A methionine on one strand of the target lay at the heart of the site, with a phenylalanine and nearby serines from the starting nanobody's CDR2 gathered around it. The target was a lipocalin-like domain-containing protein from Antarcticibacterium. All structures and binding changes here came from a model's assessment of each variant's interface, not from measurement.

Target sequence: MVKKLLLIPVMVFLFIHSTNAQDISGSWSWNSTEGNNMFTVELIQASEDNYRGNHCSVYLQGDRIDCNDTRDDFTIVLIRKAENIFQGSIRSGYSYAVGNVQLQYLPNEDTMLFSLKSAPKGEYYMPLEARMQRN

Starting nanobody: QVKLEESGGGLVQAGRSLRLSCAASEHTDIIYVMGWFRQAPGKERESVAVIFWRGNSTSYADSVKGRFTISRDNAKKTLYLQMNSLKPEDTAVYYCAAFDIRSREYESWGQGTQVTVSS

Modelled complex:
Amino acid sequence: MVKKLLLIPVMVFLFIHSTNAQDISGSWSWNSTEGNNMFTVELIQASEDNYRGNHCSVYLQGDRIDCNDTRDDFTIVLIRKAENIFQGSIRSGYSYAVGNVQLQYLPNEDTMLFSLKSAPKGEYYMPLEARMQRN
Amino acid sequence: QVKLEESGGGLVQAGRSLRLSCAASEHTDIIYVMGWFRQAPGKERESVAVIFWRGNSTSYADSVKGRFTISRDNAKKTLYLQMNSLKPEDTAVYYCAAFDIRSREYESWGQGTQVTVSS
Repeated sequence: MVKKLLLIPVMVFLFIHSTNAQDISGSWSWNSTEGNNMFTVELIQASEDNYRGNHCSVYLQGDRIDCNDTRDDFTIVLIRKAENIFQGSIRSGYSYAVGNVQLQYLPNEDTMLFSLKSAPKGEYYMPLEARMQRN
Repeated sequence: QVKLEESGGGLVQAGRSLRLSCAASEHTDIIYVMGWFRQAPGKERESVAVIFWRGNSTSYADSVKGRFTISRDNAKKTLYLQMNSLKPEDTAVYYCAAFDIRSREYESWGQGTQVTVSS
């Protein structure tokens, strides 16, 4: 009796330690209020807590386009820091400089708050903050 | 390189509508942005509308916002421009173009299609 009960509850309780992590994989987009700037990110889950991906910006009505220029496989690298908080880096296609970013998933809205916490030191075209919609 | 061909231009009365098409000869994975441009006689070519090829994001020039709609059909490899409430000021040669991320220029252009809006 006790061994059967202990095995069943232990198995169930051990497996309830699953991450309730939201999967931010996919495509996300944002437009500026004036509508002349666009920004997208495409994310792939590389492991449980690691994401990689690519950005693409269209700024100044198509005059500046900052995206992956195929020099590297990814321009974005992220590590989960909390259930809905991801931090890492983004690389500009113009200067090749790297900035620090935070992405916060907002589950009630199914949106993502992009924040450029430290701008690339050089030419770049990406928003300081953007509330992004899932495509 | 992607080959682009515009169609759908013509003569139309002010207030009417016209739909332009741009057929792409092939899809490549590095084409992120396409757009419509126009050039009126004696003026520089200007951006009209741009679209992310793999998303819903679009951007419009102020002069066409609310009247023009850019869209795409990925299965047909075709870019569209729906032009409503046309004005004589919209008279121009319209071009579609694809951005080349490696050169950072719009390298692929169609031949252009004439749109003439009469009063």

Numbering runs sequentially along each chain, without an antibody scheme. Each step modified the baseline, the best design up to that point.

## Step 1: V33I, F52W, G55S

With V33I, F52W and G55S together, predicted affinity fell sharply. Binder F52 had rested on target M38, F39, T40 and C56 through V58, binder V33 on target V58 and I65, and binder G55 had grazed target N135. The variant could not be placed reliably. Every side chain grew, so crowding was plausible, but no single change could be blamed.

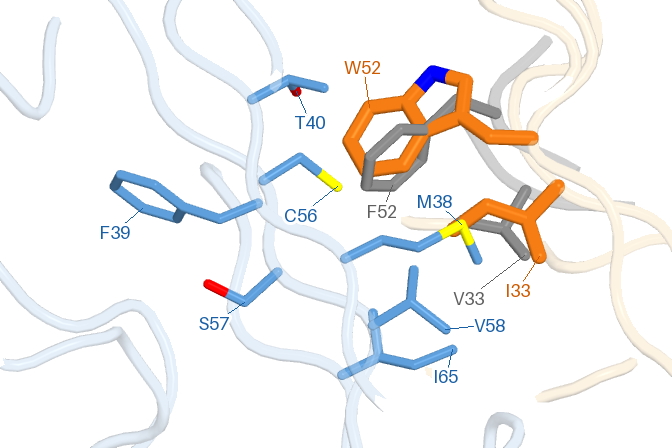
F52W and V33I, with old side chains gray and new ones orange, beside target residues in blue, including M38, V58 and I65. The close-ups each come from a single predicted structure, whose polar contacts are dashed; the text counts only contacts that most of the models share.

## Step 2: S57V

S57V was predicted to be harmful. The binder's serine had hydrogen-bonded to target N31 and touched M38. Valine kept M38 and added target T40, but had no hydroxyl for the bond. Either that loss or branching close to the backbone might have been responsible.

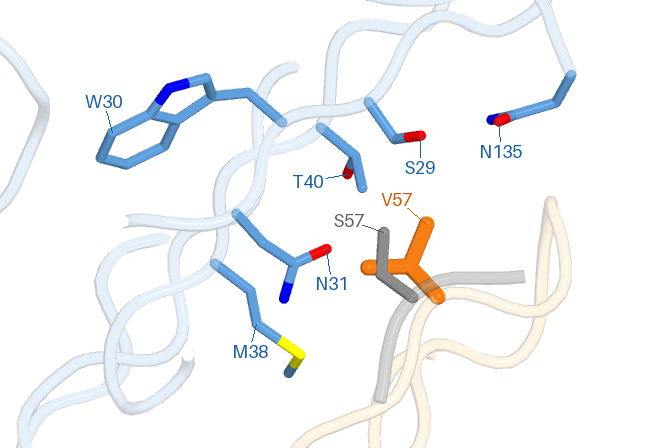
S57V near target N31, M38 and T40.

## Step 3: I101L

I101L left predicted affinity about level, and the baseline stood. Both isomers lay against target C67 and D69, suggesting that this CDR3 position tolerated a shift in branching at constant size.

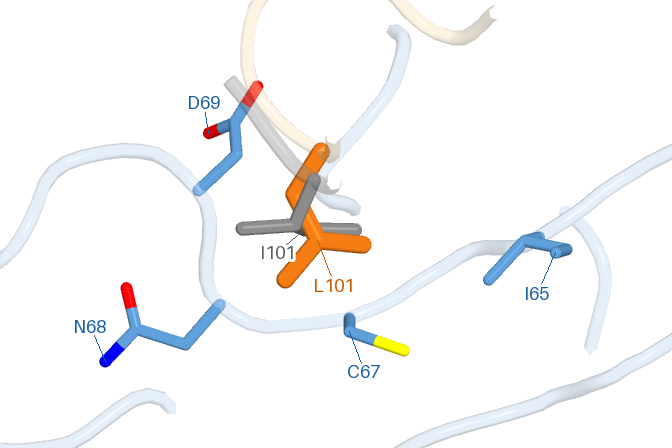
I101L beside target C67, N68 and D69.

## Step 4: R104T

R104T was expected to reduce affinity greatly. The CDR3 arginine had hydrogen-bonded to the backbone of target G93 and leaned on Y94. With threonine, no dependable binding mode emerged, probably because so short a side chain could not span that distance.

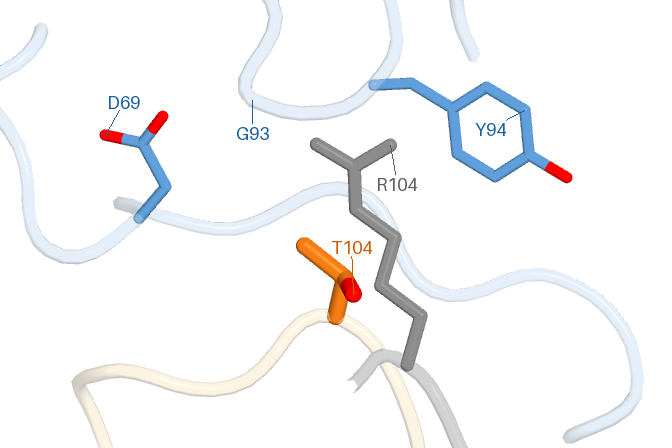
R104T with target D69, G93 and Y94.

## Step 5: F52L, S59R, F99W

Predicted affinity was lower after F52L, S59R and F99W. Leucine covered less of the phenylalanine's patch, losing target F39 and S57. Arginine stayed on target M38 but traded the serine's hydrogen bonds to G35 and Q61 for one to the N36 backbone, while tryptophan still met target I65. Binder S47, K65 and Y106 also lost their bonds to the target backbone, so the combination seemed to loosen the wider interface.

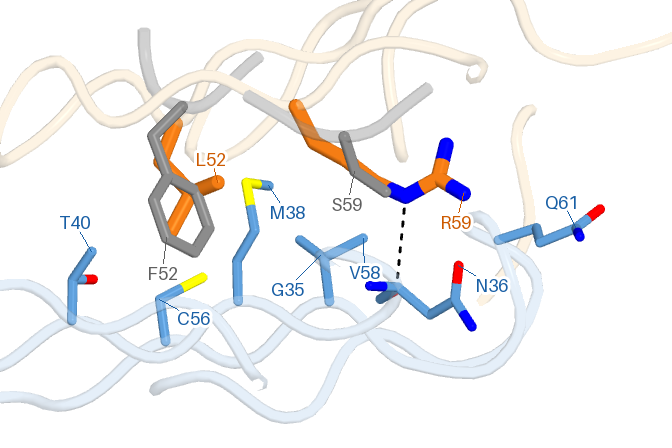
F52L and S59R among target N36, M38, V58 and Q61.

## Step 6: R54Y, S59H, I101Y

The combination of R54Y, S59H and I101Y was expected to hurt badly. In the baseline, binder R54 formed a salt bridge with target E42, binder S59 bonded to target G35 and Q61, and binder I101 sat on target C67 and D69. The variant's placement was uncertain. Lost charge or the bulk of the new rings could have contributed.

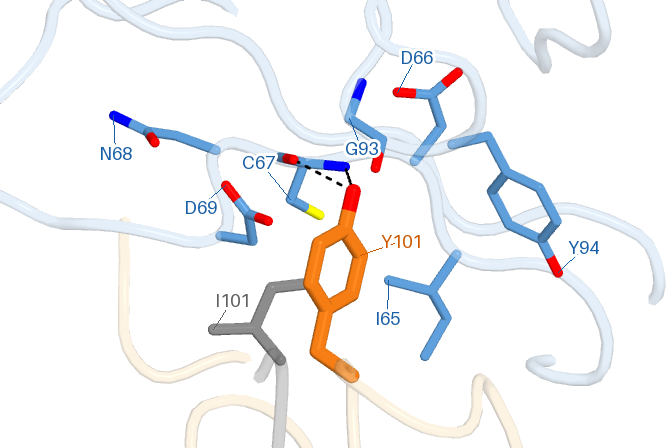
I101Y near target C67, D69 and Y94.

## Step 7: S57L

S57L was predicted to be harmless, though it was not kept. Leucine gave up the hydrogen bond to target N31 and settled against S29 and M38. That bond therefore looked replaceable, and valine's penalty in step 2 more likely reflected its shape.

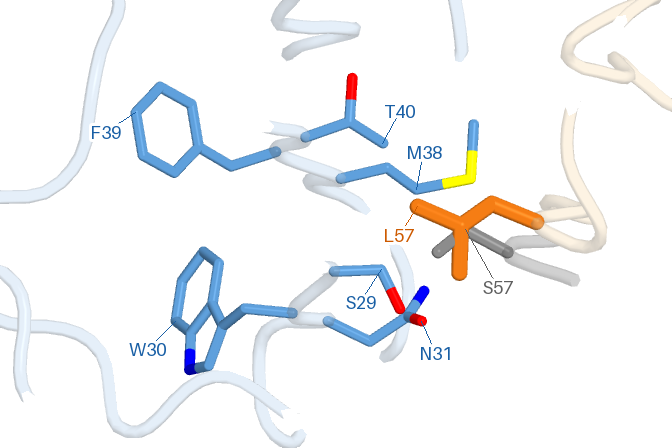
S57L beside target S29, N31 and M38.

## Step 8: F99I

F99I made predicted affinity fall steeply. The binder's ring had lain against target I65, and without it the model settled on no trustworthy complex. Isoleucine is also hydrophobic, so the reach or flat face of the ring was probably what mattered.

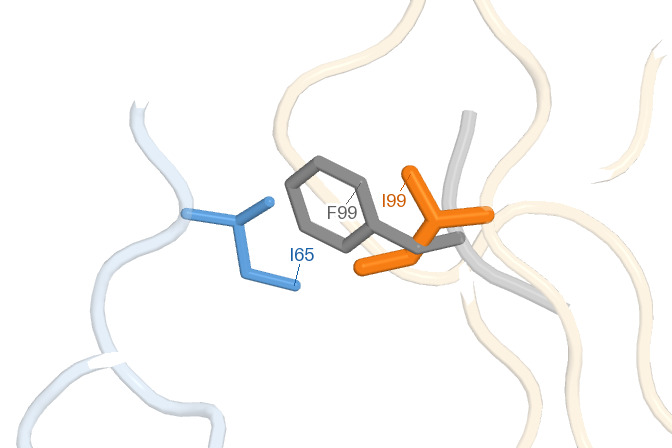
F99I beside target I65, with the variant laid onto the earlier design's pose.

## Step 9: I101V

Predicted affinity rose with I101V, which entered the baseline. Valine touched target C67 and D69 just as isoleucine had. The gains appeared in CDR2, where binder V50 reached target V58, binder N56 bonded to target N135, and binder S57 bonded to the backbone of target W30. Trimming a carbon may have let the whole nanobody seat more closely.

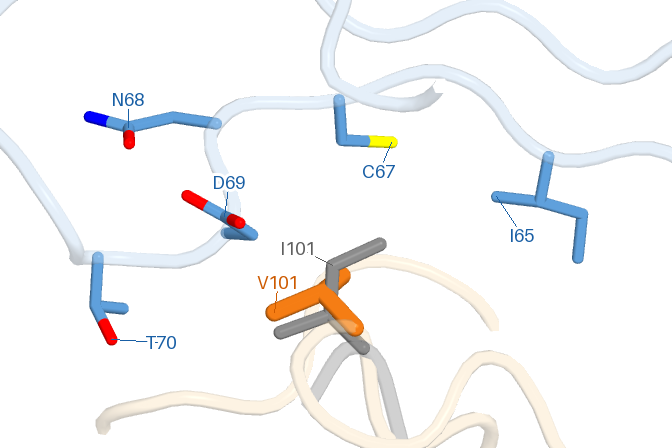
I101V with target C67, D69 and T70.

## Step 10: I51F, S59L, V101L

Together, I51F, S59L and V101L were predicted to be very harmful. Binder position 51 went from brushing target M38 to having no stable partner. Binder L59 spread over target N36 through M38, V58 and Q61 but lost the serine's bond to G35, and binder L101 kept valine's partners. The bonds to target N135 and W30 gained in step 9 disappeared, as did binder F52's contact with target F39. The added bulk may have undone the closer fit.

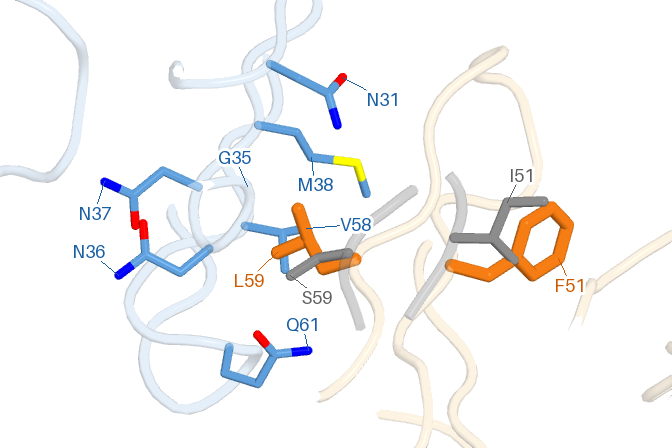
S59L and I51F near target G35, M38 and Q61.

## Step 11: F52I, R104D, Y106K

Predicted affinity was far lower with F52I, R104D and Y106K. The nanobody docked differently, and isoleucine retained only target T40 and C56. Binder R104 had engaged target G93, Y94 and Y96, and binder Y106 had engaged target G62 and I65; neither replacement held a lasting contact. Aspartate may also have been repelled by target D69, although the three effects could not be separated.

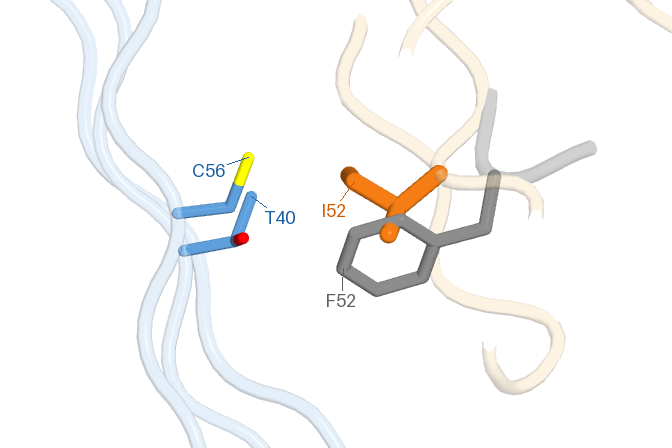
F52I beside target T40 and C56, with the old binder laid onto the new pose.

## Step 12: S57E

S57E was expected to be neutral, so serine stayed. Glutamate kept a hydrogen bond to target N31 and added one to S29, but no longer bonded to the W30 backbone. Binder R102 also lost its bond to target T70. Gains and losses apparently cancelled.

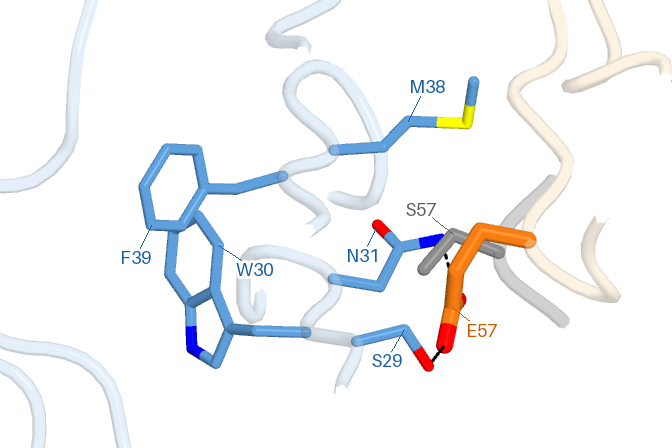
S57E among target S29, W30, N31 and M38.

## Step 13: R54Y, S57T, F99L

R54Y, S57T and F99L were jointly expected to reduce affinity severely. No reliable complex was available to inspect. The changes removed the charge paired with target E42, put a valine-like branch beside target N31, and took the ring off target I65. The last two echoed steps 2 and 8, but none was isolated here.

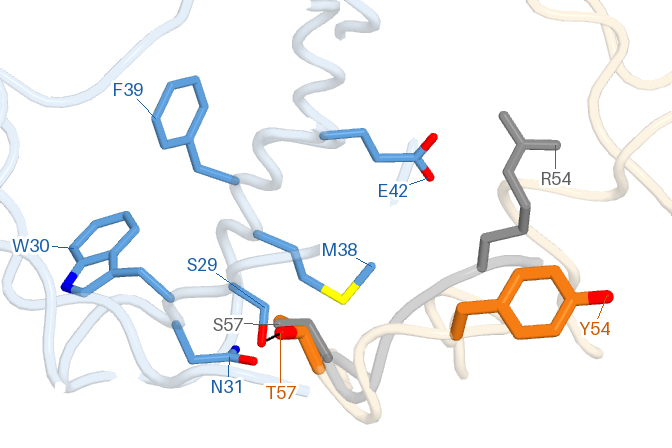
S57T and R54Y near target N31, M38 and E42.

## Step 14: Y106W

Y106W was expected to enhance affinity and was carried forward. Like tyrosine, tryptophan hydrogen-bonded to the backbone of target G62 and rested on I65. Elsewhere, binder Y32 regained contact with target C67. The indole plausibly offered a broader hydrophobic face while preserving a hydrogen-bond donor.

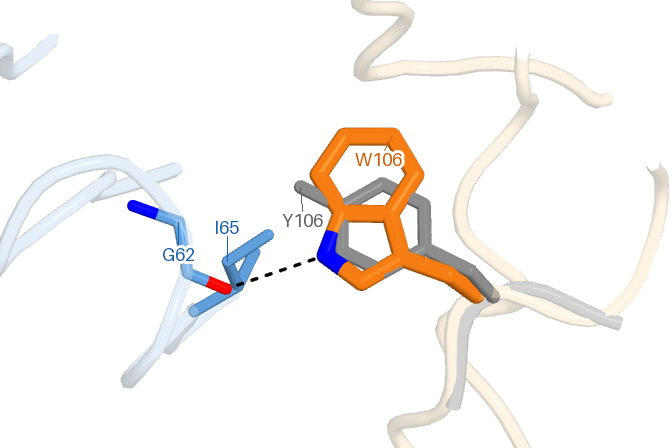
Y106W beside target G62 and I65.

## Step 15: Y32T

Predicted affinity hardly moved with Y32T, and the change was not adopted. The CDR1 tyrosine had covered target C56 and C67, whereas threonine found no consistent partner, and binder N56 stopped packing against target N135. These contacts seemed to contribute little.

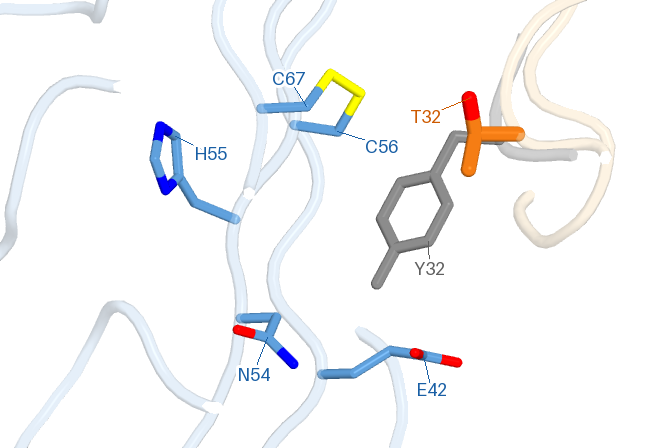
Y32T near target C56 and C67.

## Step 16: I30G, G55A, R104K

Predicted affinity was higher with I30G, G55A and R104K, and all three joined the baseline. Lysine kept the bond to the target G93 backbone and exchanged the Y94 contacts for a salt bridge with D69. Alanine set its methyl against target T40, where glycine had only skimmed S29 and N135, and binder N56 gained a backbone hydrogen bond to target N135. Binder position 30 had no persistent contact before or after. The charge pair and the new packing were both plausible contributors, though neither was tested alone.

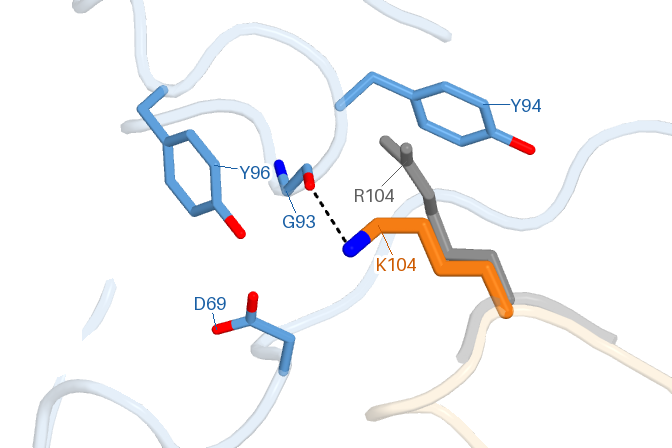
R104K with target D69, G93, Y94 and Y96.

## Step 17: I51M, F99M, W106H

After I51M, F99M and W106H, predicted affinity fell a long way, and the baseline was retained. Binder I51 had scarcely reached target M38, but binder F99 and W106 had both pressed on target I65, with W106 also bonding to G62. The variant could not be positioned with confidence. Thinner aromatic cover over I65 was a reasonable but unproven explanation.

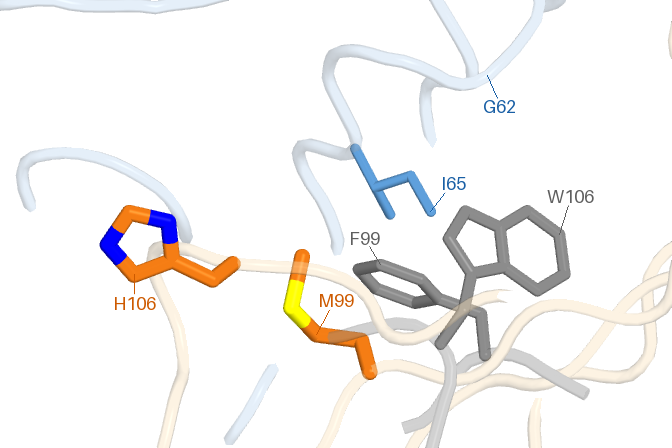
F99M and W106H beside target G62 and I65.

## The resulting design

The best design came from step 16 and carried I30G, G55A, I101V, R104K and Y106W. Its predicted affinity was far higher than the starting nanobody's, and its interface was modelled with confidence.

Final nanobody: QVKLEESGGGLVQAGRSLRLSCAASEHTDGIYVMGWFRQAPGKERESVAVIFWRANSTSYADSVKGRFTISRDNAKKTLYLQMNSLKPEDTAVYYCAAFDVRSKEWESWGQGTQVTVSS

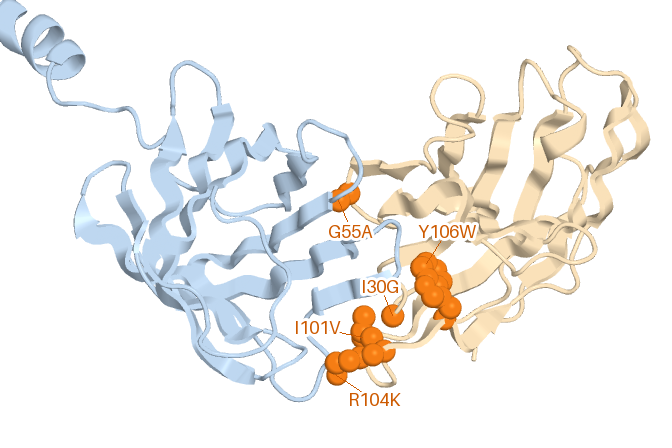
The whole final complex, with the target pale blue, the binder pale orange and side chains that differ from the start as orange spheres.

## What the target wants

The predictions favored aromatic rings over the target's hydrophobic strand residues: binder F52 on the patch around target M38, and binder F99 and W106 on target I65. Single changes supported positions 99 and 106, while F52 was replaced only in combinations, all unfavorable. They also favored a compact valine at binder 101, against target C67 and D69, and a long, positive side chain at binder 104, within reach of target G93 and D69.

In CDR2, the preferred design had a small alanine at 55 and a hydrogen-bonding serine at 59, although that evidence came from combined changes. Binder 57 accepted serine, leucine or glutamate, and binder 32 could do without its ring. The predictions argued against valine at 57, isoleucine in place of the ring at 99 and a short side chain at 104, and more tentatively against adding bulk at several interface positions at once.